The target was threonylcarbamoyl-AMP synthase from Coxiella burnetii, an enzyme involved in tRNA modification. The site lay largely on its loops, bordered by helices and a few strand residues. The binder was a 68-residue minibinder with three helices. All structures were computed rather than measured, and every verdict on binding is a prediction from a modelled interface.

Target sequence: MDDYTQSINDAVKCLRQGGVIAYPTEAVYGLGCDPFNHDAVAQLLTIKKRSIKKGFILIASEWKQVEPLTEPIDPKALARVFDTWPGPFTWTFPASKEAPHWITGQHSTIAIRVTAHPLAKLLCQRFAGPLISSSANQEGEPPIRDVKILRLVFGNKIDKTLEGPLGPTHRPTPIRDAITGEILRL

Starting binder: QEDLSDLTPQQLAQVRFSRRLSELWENGEYDPDKGKGFSEEDLREYASIYGYSYEEYKREFVDNPYDF

In silico complex, binder last:
């Protein structure tokens, strides 16, 4: 049960230093960094060749890690969200003033998932905060599922790769609007 | 130095396209925040290599506002 302890500790140290990590998620490898470190996020945008306008998903180990980044919503709507979490479901919330603009992009909302993936959950717990979760790809390319390809595409631009099993799903998580329940992505 | 000989055709294409994109970025020819996006010719090539229709590819990987 300690097979991942050193790798997690190394990835968390990298995150605290403003680095970009690769780590397994529910379906694909993700790239992540400290969402509140502007330089780390800028590095991630450059690595991915991604427009700042697109925004990012944040993953968390529990709601408390991300609640301050949201404006309150109707308690019944929030309960519906909580019925899916922890799990492979992403919901968009009205963004509070605490949400950095590089996370929301052009949206007035923030996209959040309370993850059930064991390694991603441990990362958020040990980092003691949410992480950016973006698919491991450059803009316009399919997500990477293989560490060898990840290293060939990104080289030394990723500061640390946490190797581990992907989760059981095969597609990026669905996204729904937390207020309306509208499906934004299947 | 690097060994590409055991890659599938799709894996090799991803490595080559990633390197092409990096070159366009470094030359200032690709910058999505300055309106310098992919050409239609490139998108059709990428879709074909990955086994998508052009419309599917654009929807999933280019025009998707929730492509995270």
């Amino acid at each position: 049960m300690d097979d991942y302890t050193q790798s997690i500790n190394d990835a968390v140290k990298c995150l605290r230093q403003g680095g970009v990590i690769a780590y397994p998620t529910e379906a694909v490898y993700g790239l992540g960094c400290d969402p509140f470190n502007h330089d780390a996020v800028a590095q991630l945008l450059t690595i991915k060749k991604r427009s700042i306008k697109k925004g990012f998903i944040l993953i968390a180990s529990e709601w408390k890690q991300v609640e301050p980044l949201t404006e309150p919503i109707d308690p019944k709507a929030l309960a519906r969200v909580f019925d899916t979490w922890p799990g492979p479901f992403t919901w968009t919330f009205p963004a509070s003033k605490e949400a950095p603009h590089w996370i929301t992009g052009q949206h007035s909302t923030i996209a959040i998932r309370v993850t059930a993936h064991p390694l991603a959950k441990l990362l958020c717990q040990r980092f003691a905060g949410p992480l950016i979760s973006s698919s491991a790809n450059q803009e316009g390319e399919p997500p990477i599922r293989d560490v060898k390809i990840l290293r060939l595409v990104f080289g030394n631009k990723i500061d640390k790769t946490l190797e581990g099993p992907l989760g059981p799903t095969h597609r990026p998580t669905p996204i729904r609007d937390a207020i309306t329940g509208e499906i934004l992505r299947l | 130095q690097e060994d590409l000989s055991d890659l599938t055709p799709q894996q090799l294409a991803q490595v080559r396209f990633s390197r092409r994109l990096s070159e366009l970025w470094e030359n200032g020819e690709y910058d999505p925040d300055k309106g310098k996006g992919f050409s239609e010719e490139d998108l059709r090539e990428y879709a074909s290599i990955y086994g998508y229709s052009y419309e599917e590819y654009k929807r999933e990987f280019v025009d998707n506002p929730y492509d995270f």

At the start, the binder's N-terminal loop and first helix lay against target Ile149, Leu152 and Val153. All three helices met the target loop around Gly140 and Pro142, and the C-terminal Phe68 nestled among target Gly55, Phe56, Ile57, Ala111 and Ile175. Substitutions always refer to the binder, and each round began from the baseline, the best design up to then.

## Round 1: D67Q

Predicted binding under D67Q was essentially preserved, and the baseline stood. In the binder's tail, Asp67 had formed a salt bridge with target Lys54 while sitting near the like-charged Glu139. Glutamine gave up both and kept the backbone hydrogen bond to target Arg50, so the lost attraction and relieved repulsion may have cancelled.

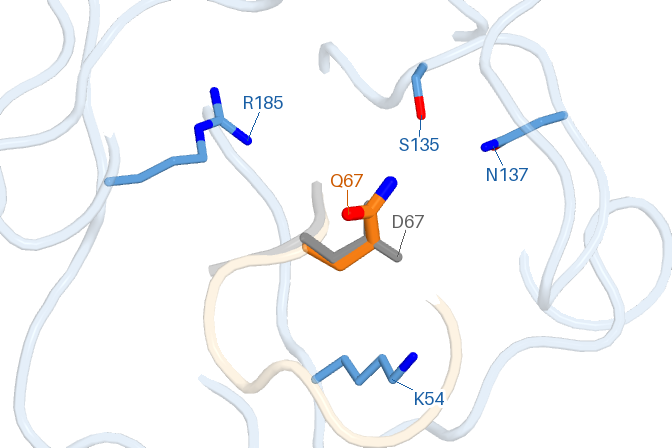
D67Q near target Lys54, Ser135, Asn137 and Arg185, with the old side chain gray, the new one orange and target residues blue. Here and below, any dashes link polar atoms that lie close in one sampled model; the text goes by what most predictions agree on, which may be fewer bonds.

## Round 2: S18D

S18D gave a far looser predicted binder and was dropped. Ser18, on the first helix, had hydrogen-bonded to target Glu141 and rested against Val153. The variant could not be placed reliably, plausibly because aspartate set a negative charge beside that glutamate.

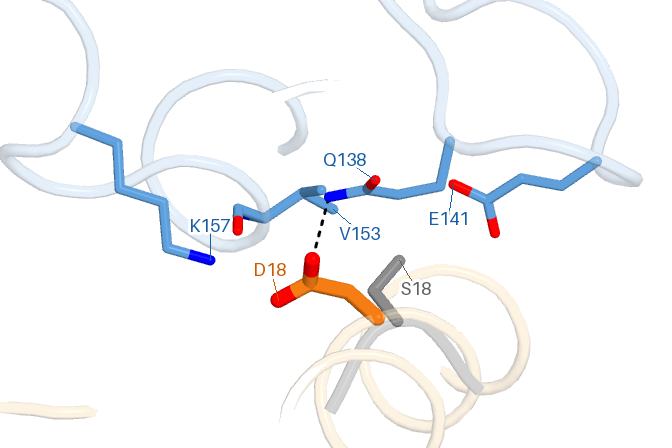
S18D with target Gln138, Glu141, Val153 and Lys157.

## Round 3: Q11L, Y66F, F68L

Set against the baseline, the Q11L, Y66F, F68L variant was modelled as much weaker and was discarded. Binder Gln11 had touched target Ile149, Tyr66 had lain against Leu184, and Phe68 had occupied the hydrophobic pocket around Ile57. Leucine may fill that pocket poorly, but no dependable complex emerged and the substitutions could not be separated.

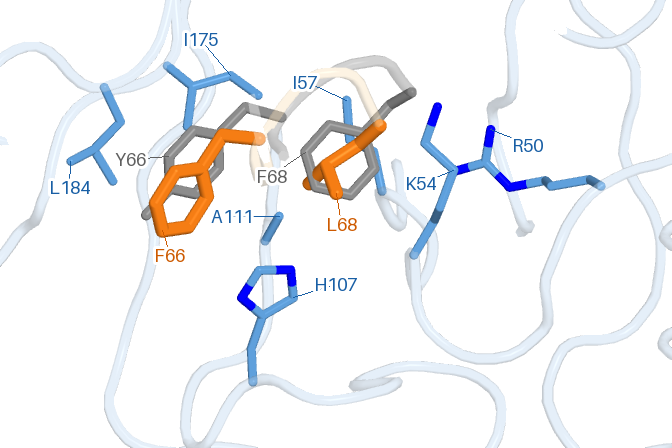
F68L and Y66F with target Ile57, His107, Ala111, Ile175 and Leu184.

## Round 4: R19F

By the model's reckoning, R19F bound more weakly than the baseline, which was kept. Arg19, on the first helix, had only grazed target Leu152, and phenylalanine found no lasting partner. Binder Asp33 also lost its hydrogen bond to the target Ile52 backbone, though the local contacts did not explain why.

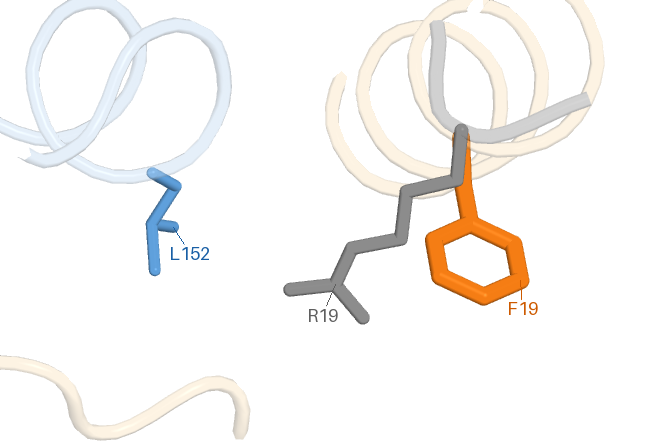
R19F beside target Leu152.

## Round 5: Y30F, D33A, Y57K

Following Y30F, D33A and Y57K, predicted binding was severely impaired, and none was retained. Binder Tyr30 had leaned on target Glu139, Asp33 had hydrogen-bonded to Ser51 and the Ile52 backbone, and Tyr57 to the Gly140 backbone. Removing these polar links together may explain why the model found no convincing arrangement.

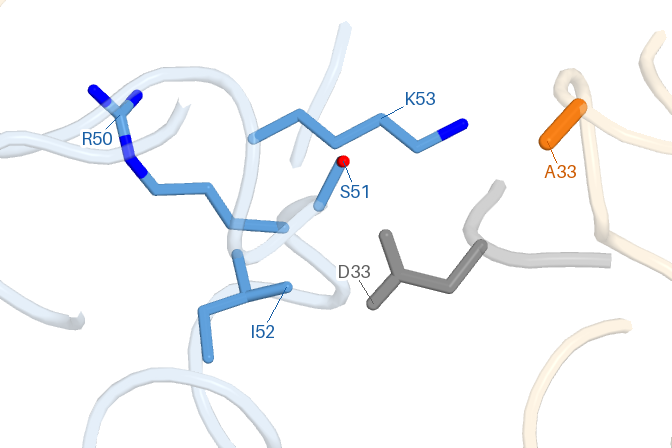
D33A with target Arg50, Ser51, Ile52 and Lys53, the variant laid onto the earlier design's pose.

## Round 6: Q14A, Y57H, Y66F

Computed binding under Q14A, Y57H and Y66F fell sharply, and the baseline stayed. Binder Gln14 and Tyr57 had hydrogen-bonded to the target backbone at Pro142 and Gly140. Alanine cannot make such a side-chain bond, and histidine may fall short. Y66F removed the hydroxyl of a ring lying on target Leu184. With the placement uncertain, no single cause stood out.

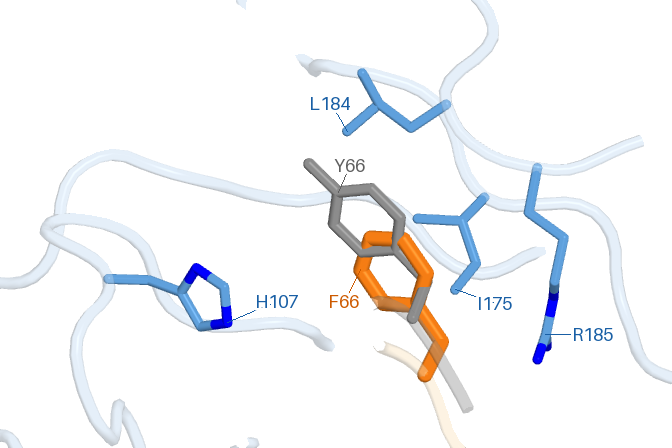
Y66F with target His107, Ile175, Leu184 and Arg185.

## Round 7: F17Y, F61L, F68Y

F17Y, F61L and F68Y together gave a tighter predicted binder, which became the baseline. Binder Phe17 had just brushed target Glu141, whereas tyrosine lay along Glu139 to Glu141 and hydrogen-bonded to the Glu139 backbone. Leu61 kept the contacts with target Gly140 and Pro142, adding Glu141 and a backbone bond to Gly140. Tyr68 still filled the pocket, now also reaching target His107 and making a backbone hydrogen bond with Ser134. A closer fit at both patches probably outweighed losses such as binder Trp25's contact with target Thr46, though no substitution could be credited alone.

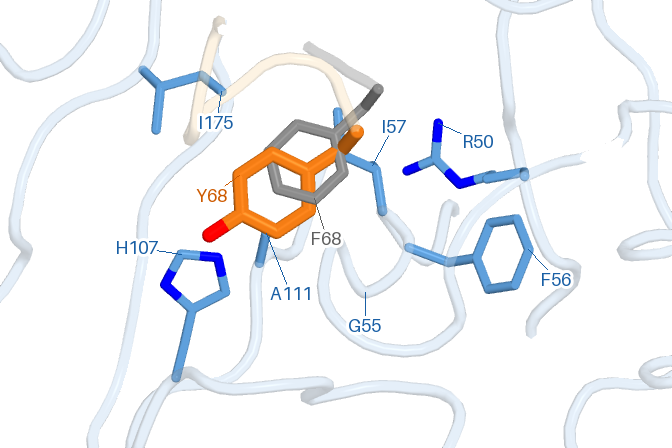
F68Y among target Gly55, Phe56, Ile57, His107, Ala111 and Ile175.

## Round 8: S22E, D42F, V62I

Set against the new baseline, the S22E, D42F, V62I variant was predicted to be stronger and was carried forward. On the first helix, Ser22 had hardly reached target Lys49 and Lys157, but the longer, negative glutamate formed salt bridges with both. Binder position 42 stayed clear of the target, and position 62 still only skimmed Lys54, Glu139 and Gly140. Charge pairing was the likeliest explanation, although it was never tested alone.

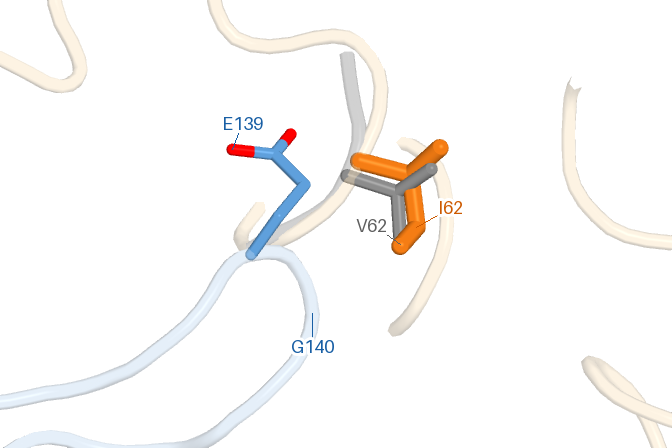
V62I near target Glu139 and Gly140.

## Round 9: Y50L

By the model's reckoning, Y50L was a stronger binder, and it became the baseline. On the second helix, leucine met target Pro142 as tyrosine had. Binder Gln14 regained contact with that proline, Ser18 recovered its hydrogen bond to target Glu141, and Asp3 made a backbone bond with Lys148, while some other contacts lapsed. The smaller side chain may have let its neighbours settle better.

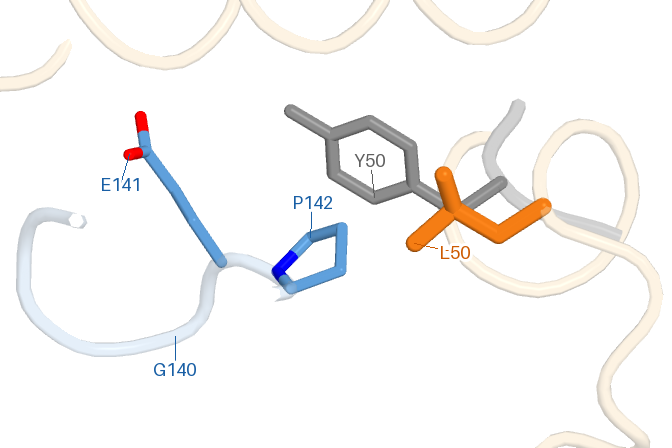
Y50L with target Gly140, Glu141 and Pro142.

## Round 10: E26A, K36L, Y46F

Following E26A, K36L and Y46F, predicted binding was about unchanged, so they were not adopted. Binder position 26 remained off the interface. Leu36 newly met target Glu139, and Phe46 sat more firmly on Pro142 than tyrosine had, but binder Tyr30 slipped off Glu139. The gains and the loss apparently evened out.

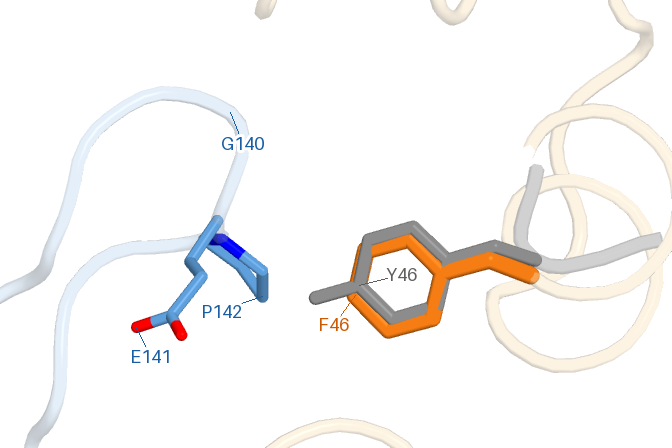
Y46F with target Gly140, Glu141 and Pro142.

## Round 11: S18Y, E22W, Y66E

Predicted binding under S18Y, E22W and Y66E was greatly impaired, and the variant was rejected. Binder Ser18 had hydrogen-bonded to target Gln138 and Glu141, Glu22 had paired with Lys49 and Lys157, and Tyr66 had covered Leu184 and Arg185. No trustworthy complex resulted. Bulky rings probably crowded the first helix's polar face, while the tail lost its aromatic contact.

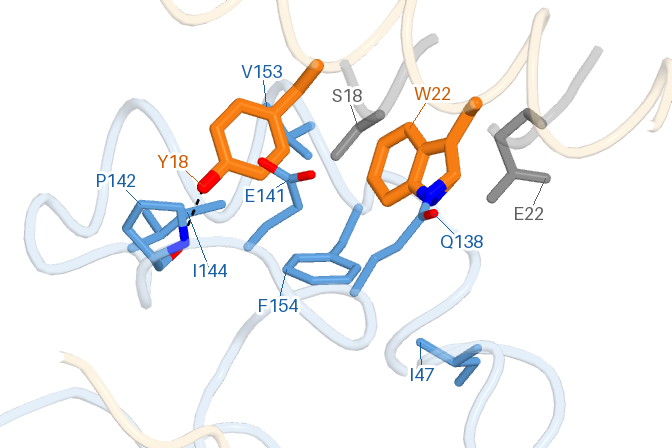
S18Y and E22W with target Ile47, Gln138, Glu141, Val153 and Phe154.

## Round 12: K34Q

K34Q was computed to bind about as tightly as the baseline, which remained. Neither side chain at this binder loop position held a contact with the target, so its charge seemed to matter little.

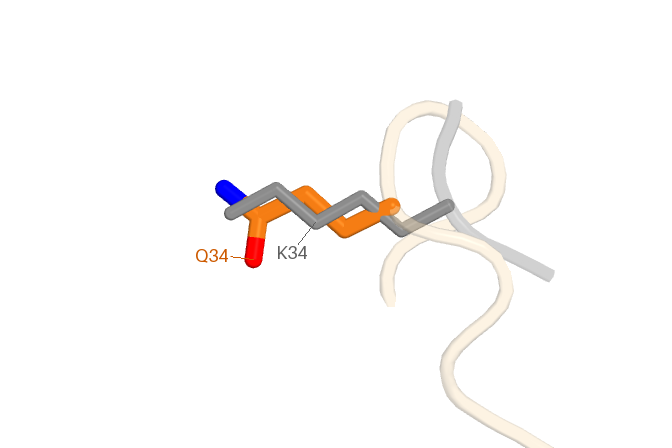
K34Q, with no target residue close enough to be drawn.

## Round 13: Q14D, L61S, Y68R

Set against the baseline, the Q14D, L61S, Y68R variant was far weaker in the model and was set aside. Asp14 traded glutamine's bonds to target Glu141 and Pro142 for a salt bridge with Arg145. Ser61 lost leucine's hold on that loop, and Arg68 left the pocket, only skimming target Arg50 and Lys54. The binder shifted, pulling Leu4 and Leu7 off target Leu152 and Ile149. The new contacts evidently did not repay the lost hydrophobic anchoring.

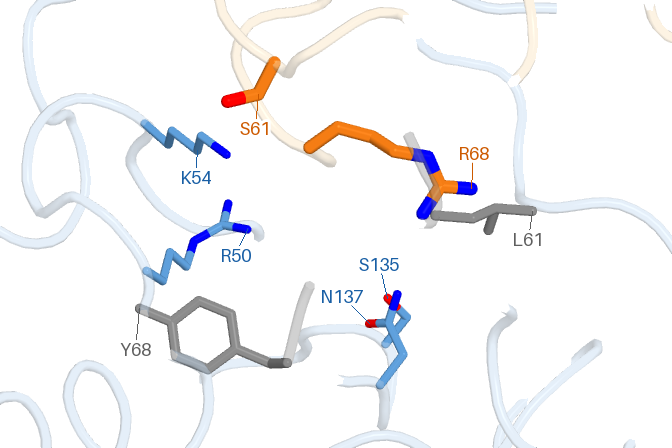
Y68R and L61S with target Arg50, Lys54, Ser135 and Asn137, the old binder laid onto the new pose.

## Round 14: E2D, Y30R, Y57E

By the model's reckoning, the E2D, Y30R, Y57E variant was much weaker, and it was not kept. Binder Glu2 had touched target Leu152, Tyr30 had rested on Lys49 and Glu139, and Tyr57 had bonded to the Gly140 backbone. The model settled on no reliable placement, perhaps because flexible, charged side chains replaced flat rings.

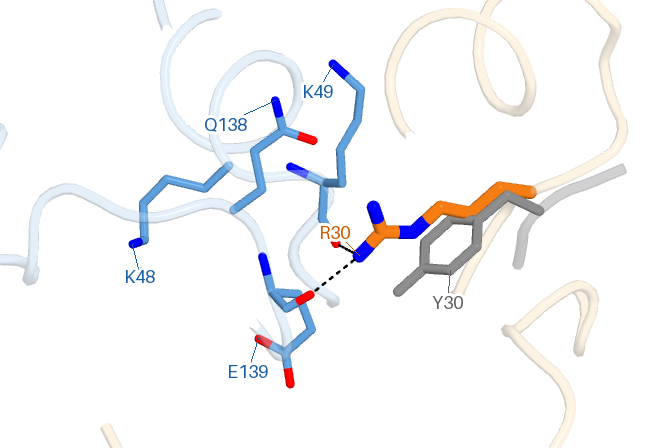
Y30R with target Lys48, Lys49, Gln138 and Glu139.

## Round 15: S18D, L21V, D67E

Following S18D, L21V and D67E, predicted binding dropped steeply, and the baseline held. Valine shortened a side chain that had met target Lys49 and Gln138, and glutamate lengthened the acid paired with Lys54. No credible complex formed. S18D had done the same alone in round 2, so its charge beside target Glu141 may have been enough.

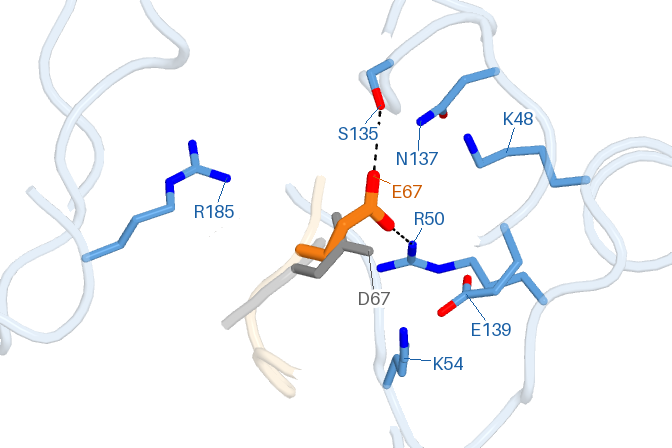
D67E with target Arg50, Lys54, Glu139 and Arg185.

## Round 16: L4F, L50M, P65A

Modelled binding under L4F, L50M and P65A was heavily impaired, and they were dropped. Phe4 lost leucine's contact with target Leu152, while binder Asp3 and Leu7 let go of Lys148 and Ile149. Met50 still met target Pro142, and position 65 remained marginal. This suggested a disturbed N-terminal loop, without isolating L4F.

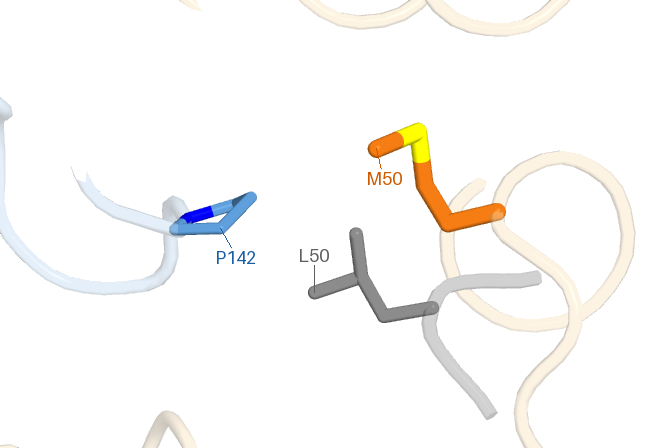
L50M beside target Pro142.

## Round 17: D67N

D67N gave about as tight a predicted binder as the baseline and did not replace it. Like glutamine earlier, asparagine kept the backbone bond to target Arg50 while shedding both the Lys54 salt bridge and the repulsion from Glu139. The charge again appeared dispensable.

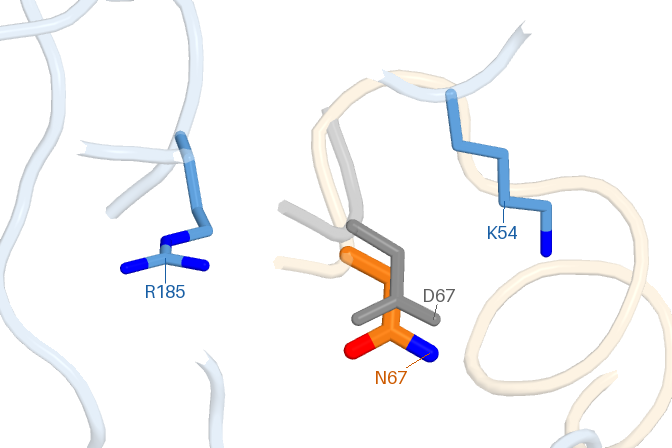
D67N with target Lys54 and Arg185.

## Round 18: L7W

Set against the baseline, the L7W variant was predicted to be far weaker and was discarded. Binder Leu7 had spanned target Ile149 and Leu152, but tryptophan reached only Leu152. Binder Asp3 lost its bond to target Lys148, and Gln14 its packing against Glu141. The large ring probably could not fit this patch without displacing its neighbours.

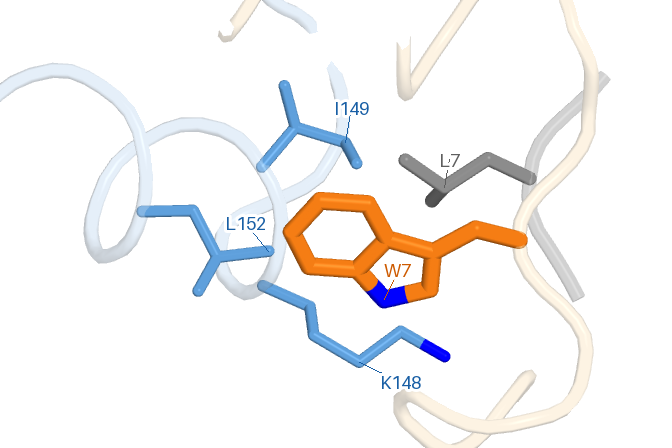
L7W with target Lys148, Ile149 and Leu152.

## The final design

The best design was the baseline from round 9, carrying F17Y, S22E, D42F, Y50L, F61L, V62I and F68Y. It was predicted to bind far better than the start, with a confidently modelled interface.

Final binder: QEDLSDLTPQQLAQVRYSRRLEELWENGEYDPDKGKGFSEEFLREYASILGYSYEEYKRELIDNPYDY

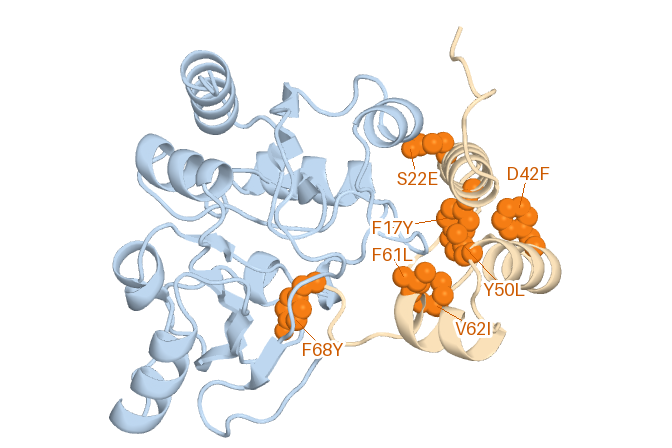
The whole final complex, with the target pale blue, the binder pale orange and side chains that differ from the start as orange spheres.

## What the target wants

At the target's Ile149 and Leu152 patch, the predictions favored leucines at binder positions 4 and 7 over larger rings. In the pocket lined by target Phe56, Ile57, Ala111 and Ile175, they favored an aromatic residue at 68, with tyrosine in the best design and Tyr66 lying nearby on Leu184.

Along the target loop from Gln138 to Pro142, they favored hydrogen-bonding side chains (binder Gln14, Tyr17, Ser18 and Tyr57), backed by leucines at 50 and 61. Around target Lys49 and Lys157, they favored glutamate at 22, with Tyr30 resting on Lys49. Many of these preferences came from grouped substitutions and remain inferences.

The clearest things to avoid were aspartate at binder position 18, beside target Glu141, and tryptophan at 7, with phenylalanine at 19 a milder liability. Every variant that replaced Tyr30, Tyr57 or Tyr66 was also predicted to bind far worse, though always alongside other changes. The charges at binder positions 34 and 67 could be removed with little predicted effect.